Substitutions in a minibinder against a Streptomyces GAF domain-containing protein

The target is a GAF domain-containing protein from Streptomyces.

Target sequence: MPGPEPTLTETTRHAALMDLVDAVTTALLSGPVGDPAGVLERAAGVLHGRFADWVVADVAGAARLSRTTVLAPSDSVAGARDVAAQDPVACPLVVEAARGGSTALPVRPEDPDAFGRDTSGAPILVRANVTSLLCVPLTTAPGPVQGVLTLFRSGARRAFSMAEAQAMDMMSRHLALAMGAPR

Starting minibinder sequence: MSKRYERLMEEYEKAVEEAADLLKELGVPPEEVEELIRYIHRPGKRIARTSAFSESTLRELLRDKLKFYMDLLLEGARERRRRRRRRRRR

Co-folded model of the target and the binder:
Amino acid sequence: MPGPEPTLTETTRHAALMDLVDAVTTALLSGPVGDPAGVLERAAGVLHGRFADWVVADVAGAARLSRTTVLAPSDSVAGARDVAAQDPVACPLVVEAARGGSTALPVRPEDPDAFGRDTSGAPILVRANVTSLLCVPLTTAPGPVQGVLTLFRSGARRAFSMAEAQAMDMMSRHLALAMGAPR
Amino acid sequence: MSKRYERLMEEYEKAVEEAADLLKELGVPPEEVEELIRYIHRPGKRIARTSAFSESTLRELLRDKLKFYMDLLLEGARERRRRRRRRRRR
């Protein structure tokens, strides 16, 4: 078993996570607040690539969720279009997050239908080879859920850790504050 | 020069110093404590400057970030302690 080297790797991961939190905070504050889609688009741009392979953002309106951002790997253009065309109510994971407003938890996708299907009936989680995900309700609890941010990791990439989920949970409050701020 | 910014930064920097002292006392290596200071100063200034939120909201954002970074460093320290104890037993 490795000795102190796992400690150094853990320190590097903590530093990378602190950098991520800083970068999301910077993106959050670098443009207009009170624009939910714009806030989420800026945050998604930071998270996509270095933190998650896919980033999907849904904004809660008065009557329904609206999908406003889909960022995907460059070789997944057709898949990105299909995900962008989904009605969020067809994604049980998103609906549950929007209803409950609970803290973000890392999810290993055991239900292939948890993020719905594409137009040909293929499960999105299978088609995108999703092996780990975070589905993050955006709320200042006990306030209403203002949106949902869904992050996918695919293939051999390391599953989301509890520390990474906790970072997203903290940032979910900050995102919700920015989304709901007066313009 | 905003008085609000100065109040927020004074409070925040005091909280960071107290957190740094506590982390050292709890056995977090000095290089990791210096990392905490680096990662909260620049974003803290950015947060404290914004006019998008109330002062009380900005204070909460700063507190959230400080707590999160402290928890990460404390978890790392606890994990290192567990690994040392396991190696001694074996």

Every structure and outcome here is predicted, and none comes from a binding measurement.

The first mutant, R46K in the binder's second helix, is expected to make little difference. Arg46 forms a salt bridge with target Asp22, and both packs against and hydrogen bonds to target Thr26. Lysine keeps only the hydrogen bond. A new hydrogen bond from binder Tyr69 to target Asp22 may offset the loss. The starting design remains the running best.

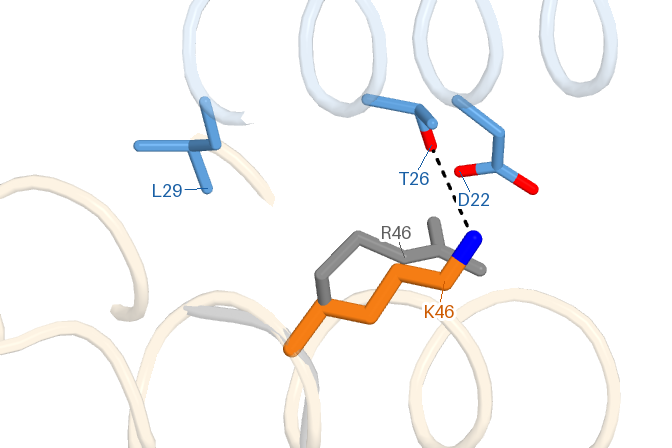
R46K beside target Asp22, Thr26 and Leu29, with the old side chain in gray, the new one in orange and target residues in blue. Throughout, dashed lines are the polar contacts of just the one model drawn; a bond that most other predictions lack is treated as absent in the text.

A52E, in the loop after that helix, should neither help nor hurt. Alanine rests against target Val33, while glutamate also reaches target Pro32 and hydrogen bonds to the Val33 backbone. Losses elsewhere, including binder Arg46's salt bridge and binder Phe53's contact with target Leu177, may cancel these gains.

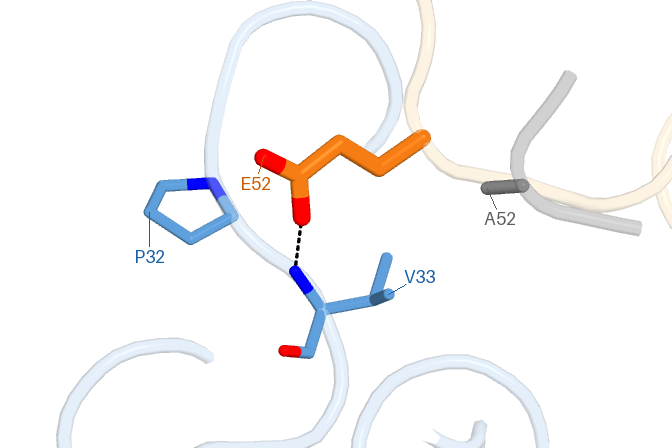
A52E with target Pro32 and Val33.

No real change is expected from E79N in the binder's third helix. Glutamate only grazes target Glu10, whereas asparagine hydrogen bonds to it. Replacing a like charge with a hydrogen bond looks attractive, but this contact may be too peripheral to matter.

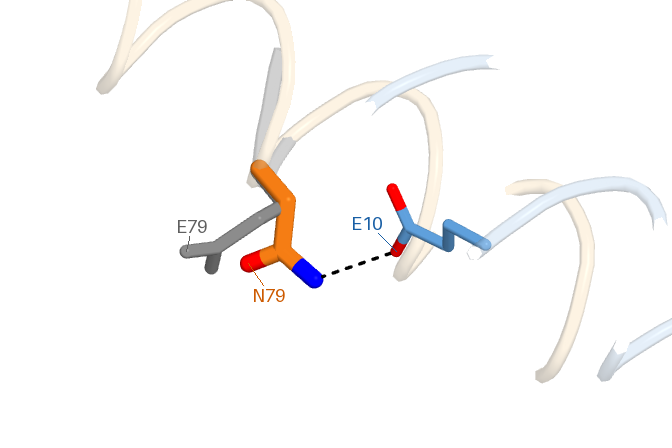
E79N next to target Glu10.

The charge reversal E35R, in the second helix, also comes out about even. Glutamate lies at the limit of contact with target Thr11 and Ala15, and arginine merely brushes Thr11. Elsewhere, binder Arg83 loses its salt bridge to target Glu10 at no evident cost.

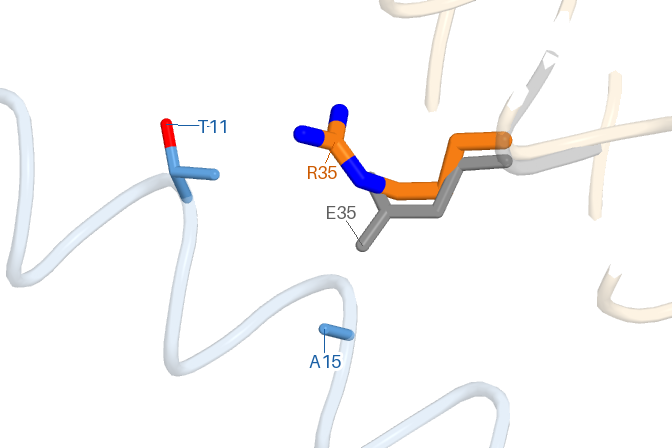
E35R near target Thr11 and Ala15.

With E35V, the prediction is again essentially unchanged. Valine makes no lasting target contact, and the Arg83 salt bridge disappears while one forms between binder Arg42 and target Asp22. Tolerance of acidic, basic and nonpolar side chains suggests that position 35 contributes little.

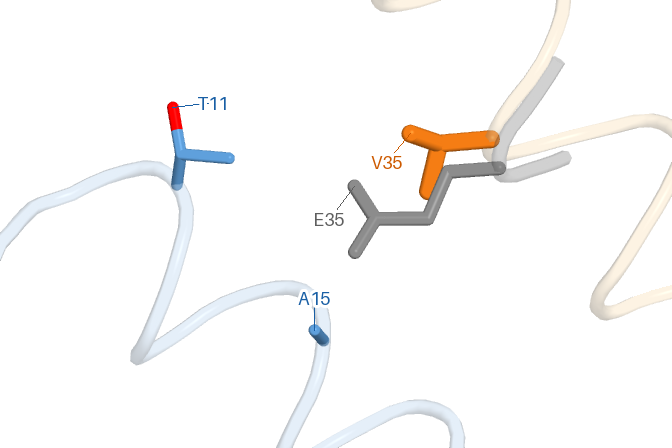
E35V near target Thr11 and Ala15.

D64Y, in the third helix, is expected to hurt badly. Asp64 packs against target Met170, forms a salt bridge with target Arg173 and hydrogen bonds to target His174. The mutant cannot be placed reliably on the target, so its contacts are unknown. Lost charge and added bulk are both plausible causes.

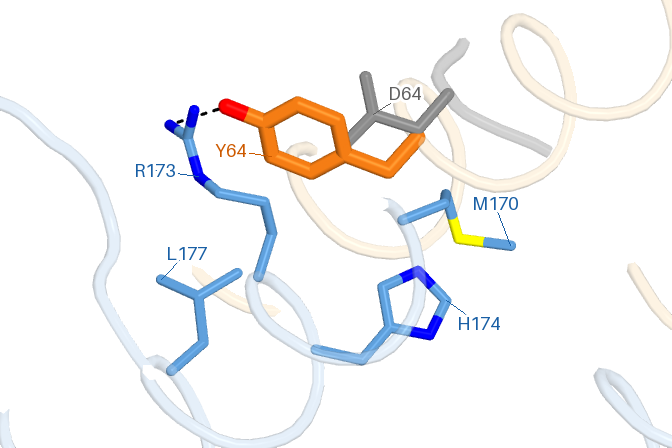
D64Y with target Met170, Arg173, His174 and Leu177.

One helical turn along, F68M is predicted to hurt. Phe68 sits among target Leu17, Gln166, Ala167 and Met170. Methionine keeps the last two and reaches target Val21, but gives up Leu17 and Gln166. A flexible chain probably fills this site less well than a flat ring, and contacts gained elsewhere do not make up the difference.

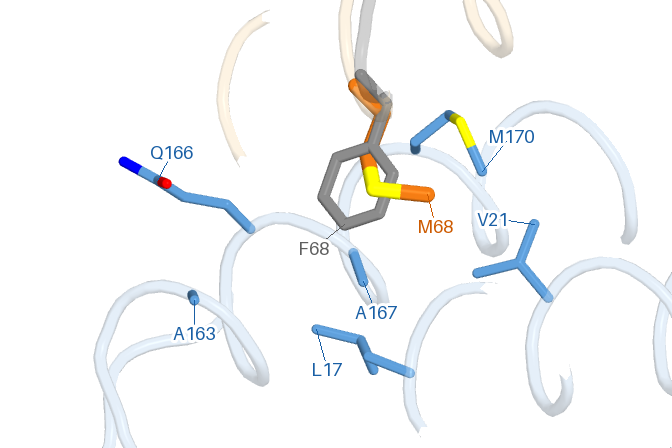
F68M among target Leu17, Val21, Gln166, Ala167 and Met170.

F68R should hurt severely. The ring's packing gives way to a complex with no dependable arrangement. A likely reason is the cost of burying a charge in a largely nonpolar site.

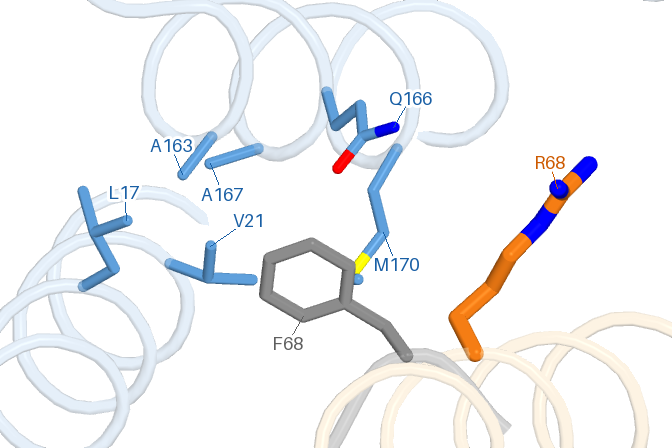
F68R among target Leu17, Val21, Gln166, Ala167 and Met170.

The substitution D64Q is expected to hurt as well. Glutamine keeps the hydrogen bond to target His174 and touches target Arg173, but loses the salt bridge and the packing against target Met170. A neutral polar group appears to do only part of aspartate's job.

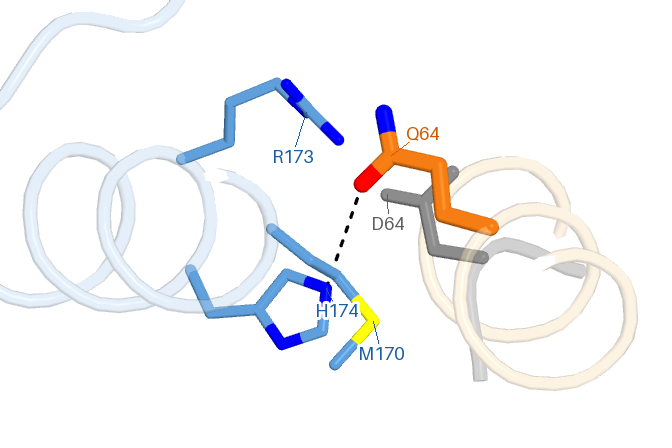
D64Q with target Met170, Arg173 and His174.

P43E, in the second helix, is expected to help, and this mutant becomes the running best. Proline packs against target Asp22. Glutamate retains that contact and adds a hydrogen bond to target Thr25, although it brings its negative charge close to Asp22. The gain may come from the new bond, from relieving the helix of a proline, or from both.

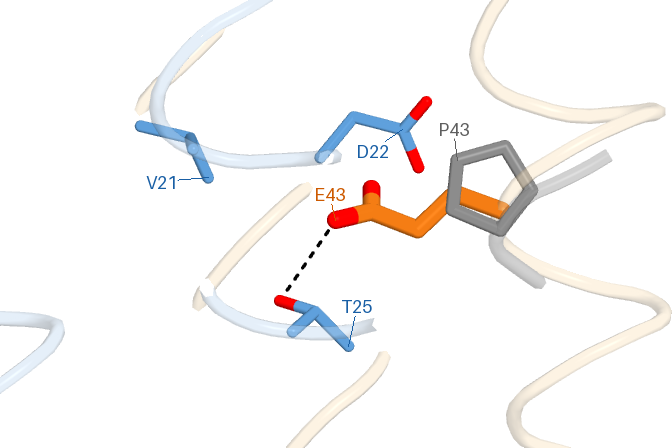
P43E beside target Val21, Asp22 and Thr25.

Adding Y39F in the same helix is predicted to help further, so the running best now carries both substitutions. Tyr39 packs against target Met18, Asp19 and Asp22 and hydrogen bonds to the side chain and backbone of Asp19. Phenylalanine keeps only the Met18 and Asp22 packing. Elsewhere, hydrogen bonds appear from the binder's Leu72 backbone to target His14 and from binder Arg83 to target Thr7. Perhaps the hydroxyl's bonds do not repay the cost of shedding water, or its removal lets the binder settle differently.

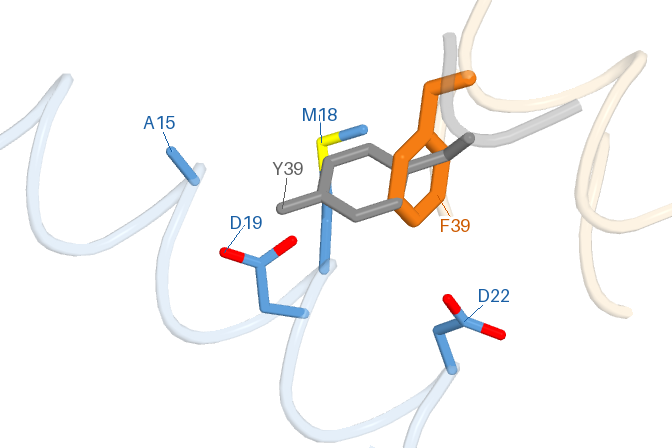
Y39F with target Ala15, Met18, Asp19 and Asp22.

Against this running best, K65R in the third helix is expected to hurt. Lys65 touches target Thr25 and His174 and hydrogen bonds to Thr25. Arginine keeps these contacts, adds a hydrogen bond to His174 and reaches target Val21 and Met170. However, binder Phe53 loses target Leu28, binder Tyr69 loses target Val21, and the Leu72 backbone bond disappears. The larger group may gain its contacts at the expense of the wider fit.

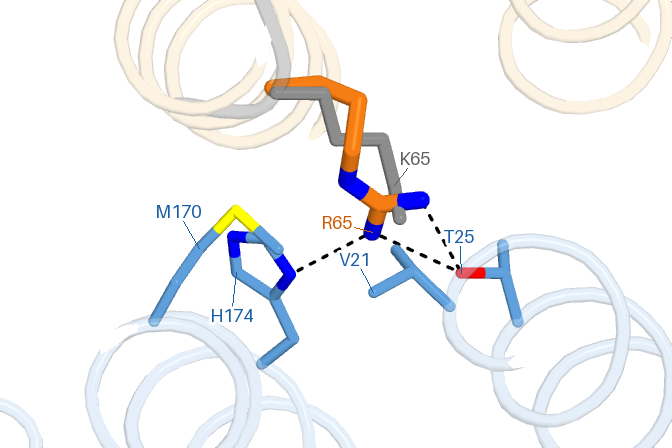
K65R among target Val21, Thr25, Met170 and His174.

K65I leaves the prediction about level and is not kept. Isoleucine gives up target Thr25 and lies against target Met170 and His174, with some packing gained and lost elsewhere. Neither lysine's charge nor its hydrogen bond therefore seems essential.

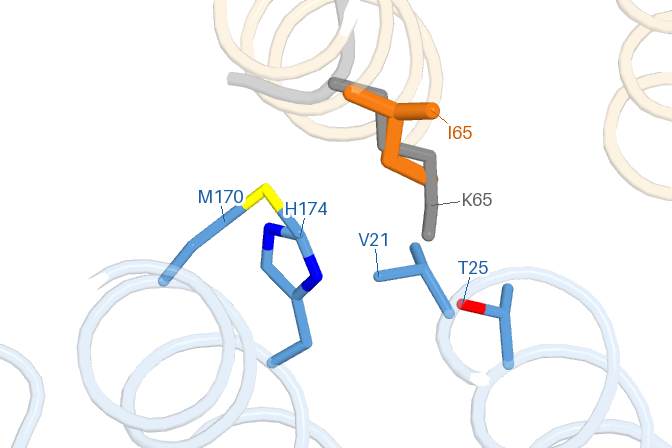
K65I among target Val21, Thr25, Met170 and His174.

Back in the second helix, E43M is predicted to hurt. Methionine still packs against target Asp22 and removes the like-charge pairing, but binder Arg80 and Arg83 lose their contacts with target Thr7. Glu43 has no Thr25 hydrogen bond in the running best, so the local contacts do not explain the result. It does suggest that glutamate offers more than the absence of proline.

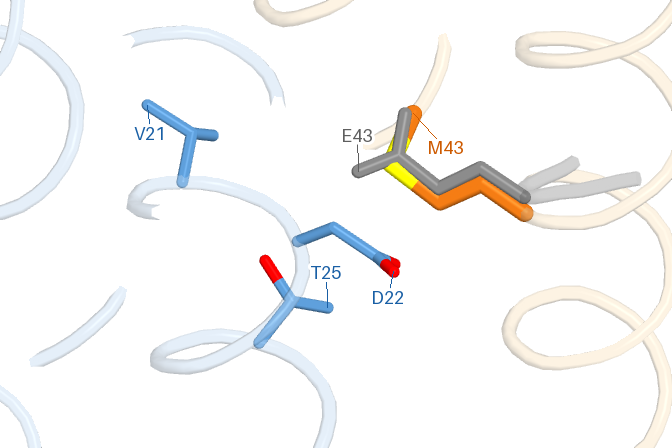
E43M beside target Val21, Asp22 and Thr25.

D64M is expected to hurt a great deal. Methionine touches target Arg173 and His174 without aspartate's salt bridge, hydrogen bond or contact with target Met170. Binder Phe53 also loses target Leu28, and the Leu72 backbone bond goes. All three replacements for Asp64 remove its charge, and glutamine, which preserves the His174 bond, costs least.

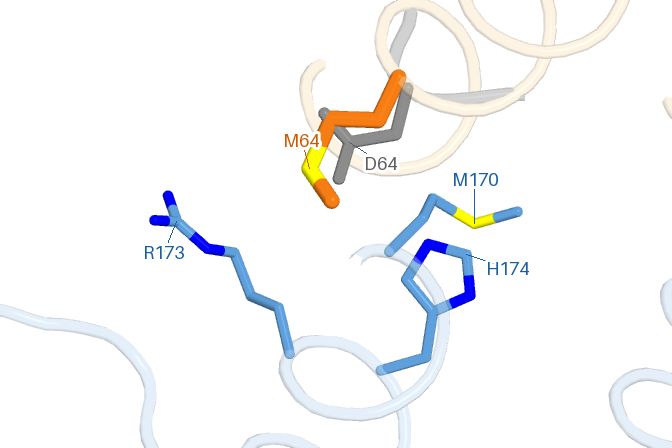
D64M with target Met170, Arg173 and His174.

R46K, now made alongside P43E and Y39F, should have little effect and is not carried forward. This time lysine keeps both the salt bridge to target Asp22 and the hydrogen bond to target Thr26, though binder Phe53 loses target Leu28. Either basic residue appears to serve.

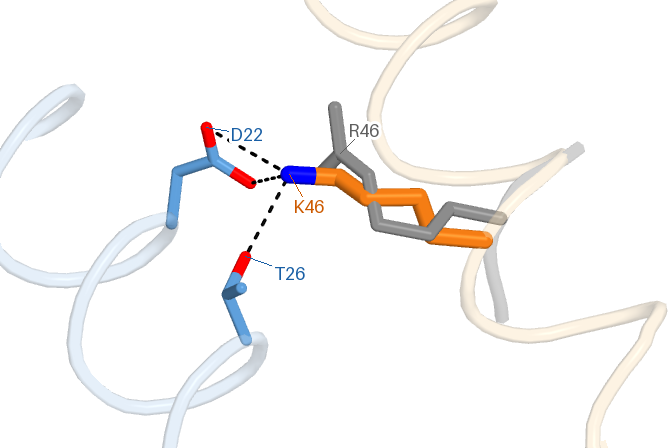
R46K beside target Asp22 and Thr26.

The best design overall carries Y39F and P43E, which together are expected to help greatly relative to the start.

Final sequence: MSKRYERLMEEYEKAVEEAADLLKELGVPPEEVEELIRFIHREGKRIARTSAFSESTLRELLRDKLKFYMDLLLEGARERRRRRRRRRRR

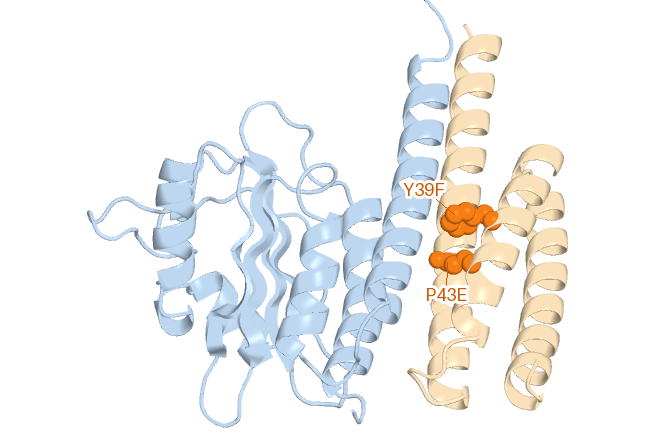
The final complex, with the target in pale blue, the binder in pale orange and the Y39F and P43E side chains as orange spheres.

The predictions favor a binder that presents its second and third helices and their connecting loop to this target. The clearest preferences are for aspartate at binder position 64, paired with target Arg173 and His174, and phenylalanine at 68, against target Leu17, Gln166, Ala167 and Met170. Near target Met18 and Asp22, they favor phenylalanine over tyrosine at 39, and glutamate over proline or methionine at 43. Binder Phe53 covers a nonpolar patch that includes target Leu28, Leu29 and Leu177, and binder Tyr69 and Leu72 meet target Met18, though no substitution tests these three positions.

Binder position 46 accepts arginine or lysine, 65 accepts lysine or isoleucine, and the changes tried at 35, 52 and 79 matter little. The predictions argue against neutral replacements at 64, flexible or charged replacements for the ring at 68, and arginine at 65, where extra local contacts come with losses across the rest of the interface.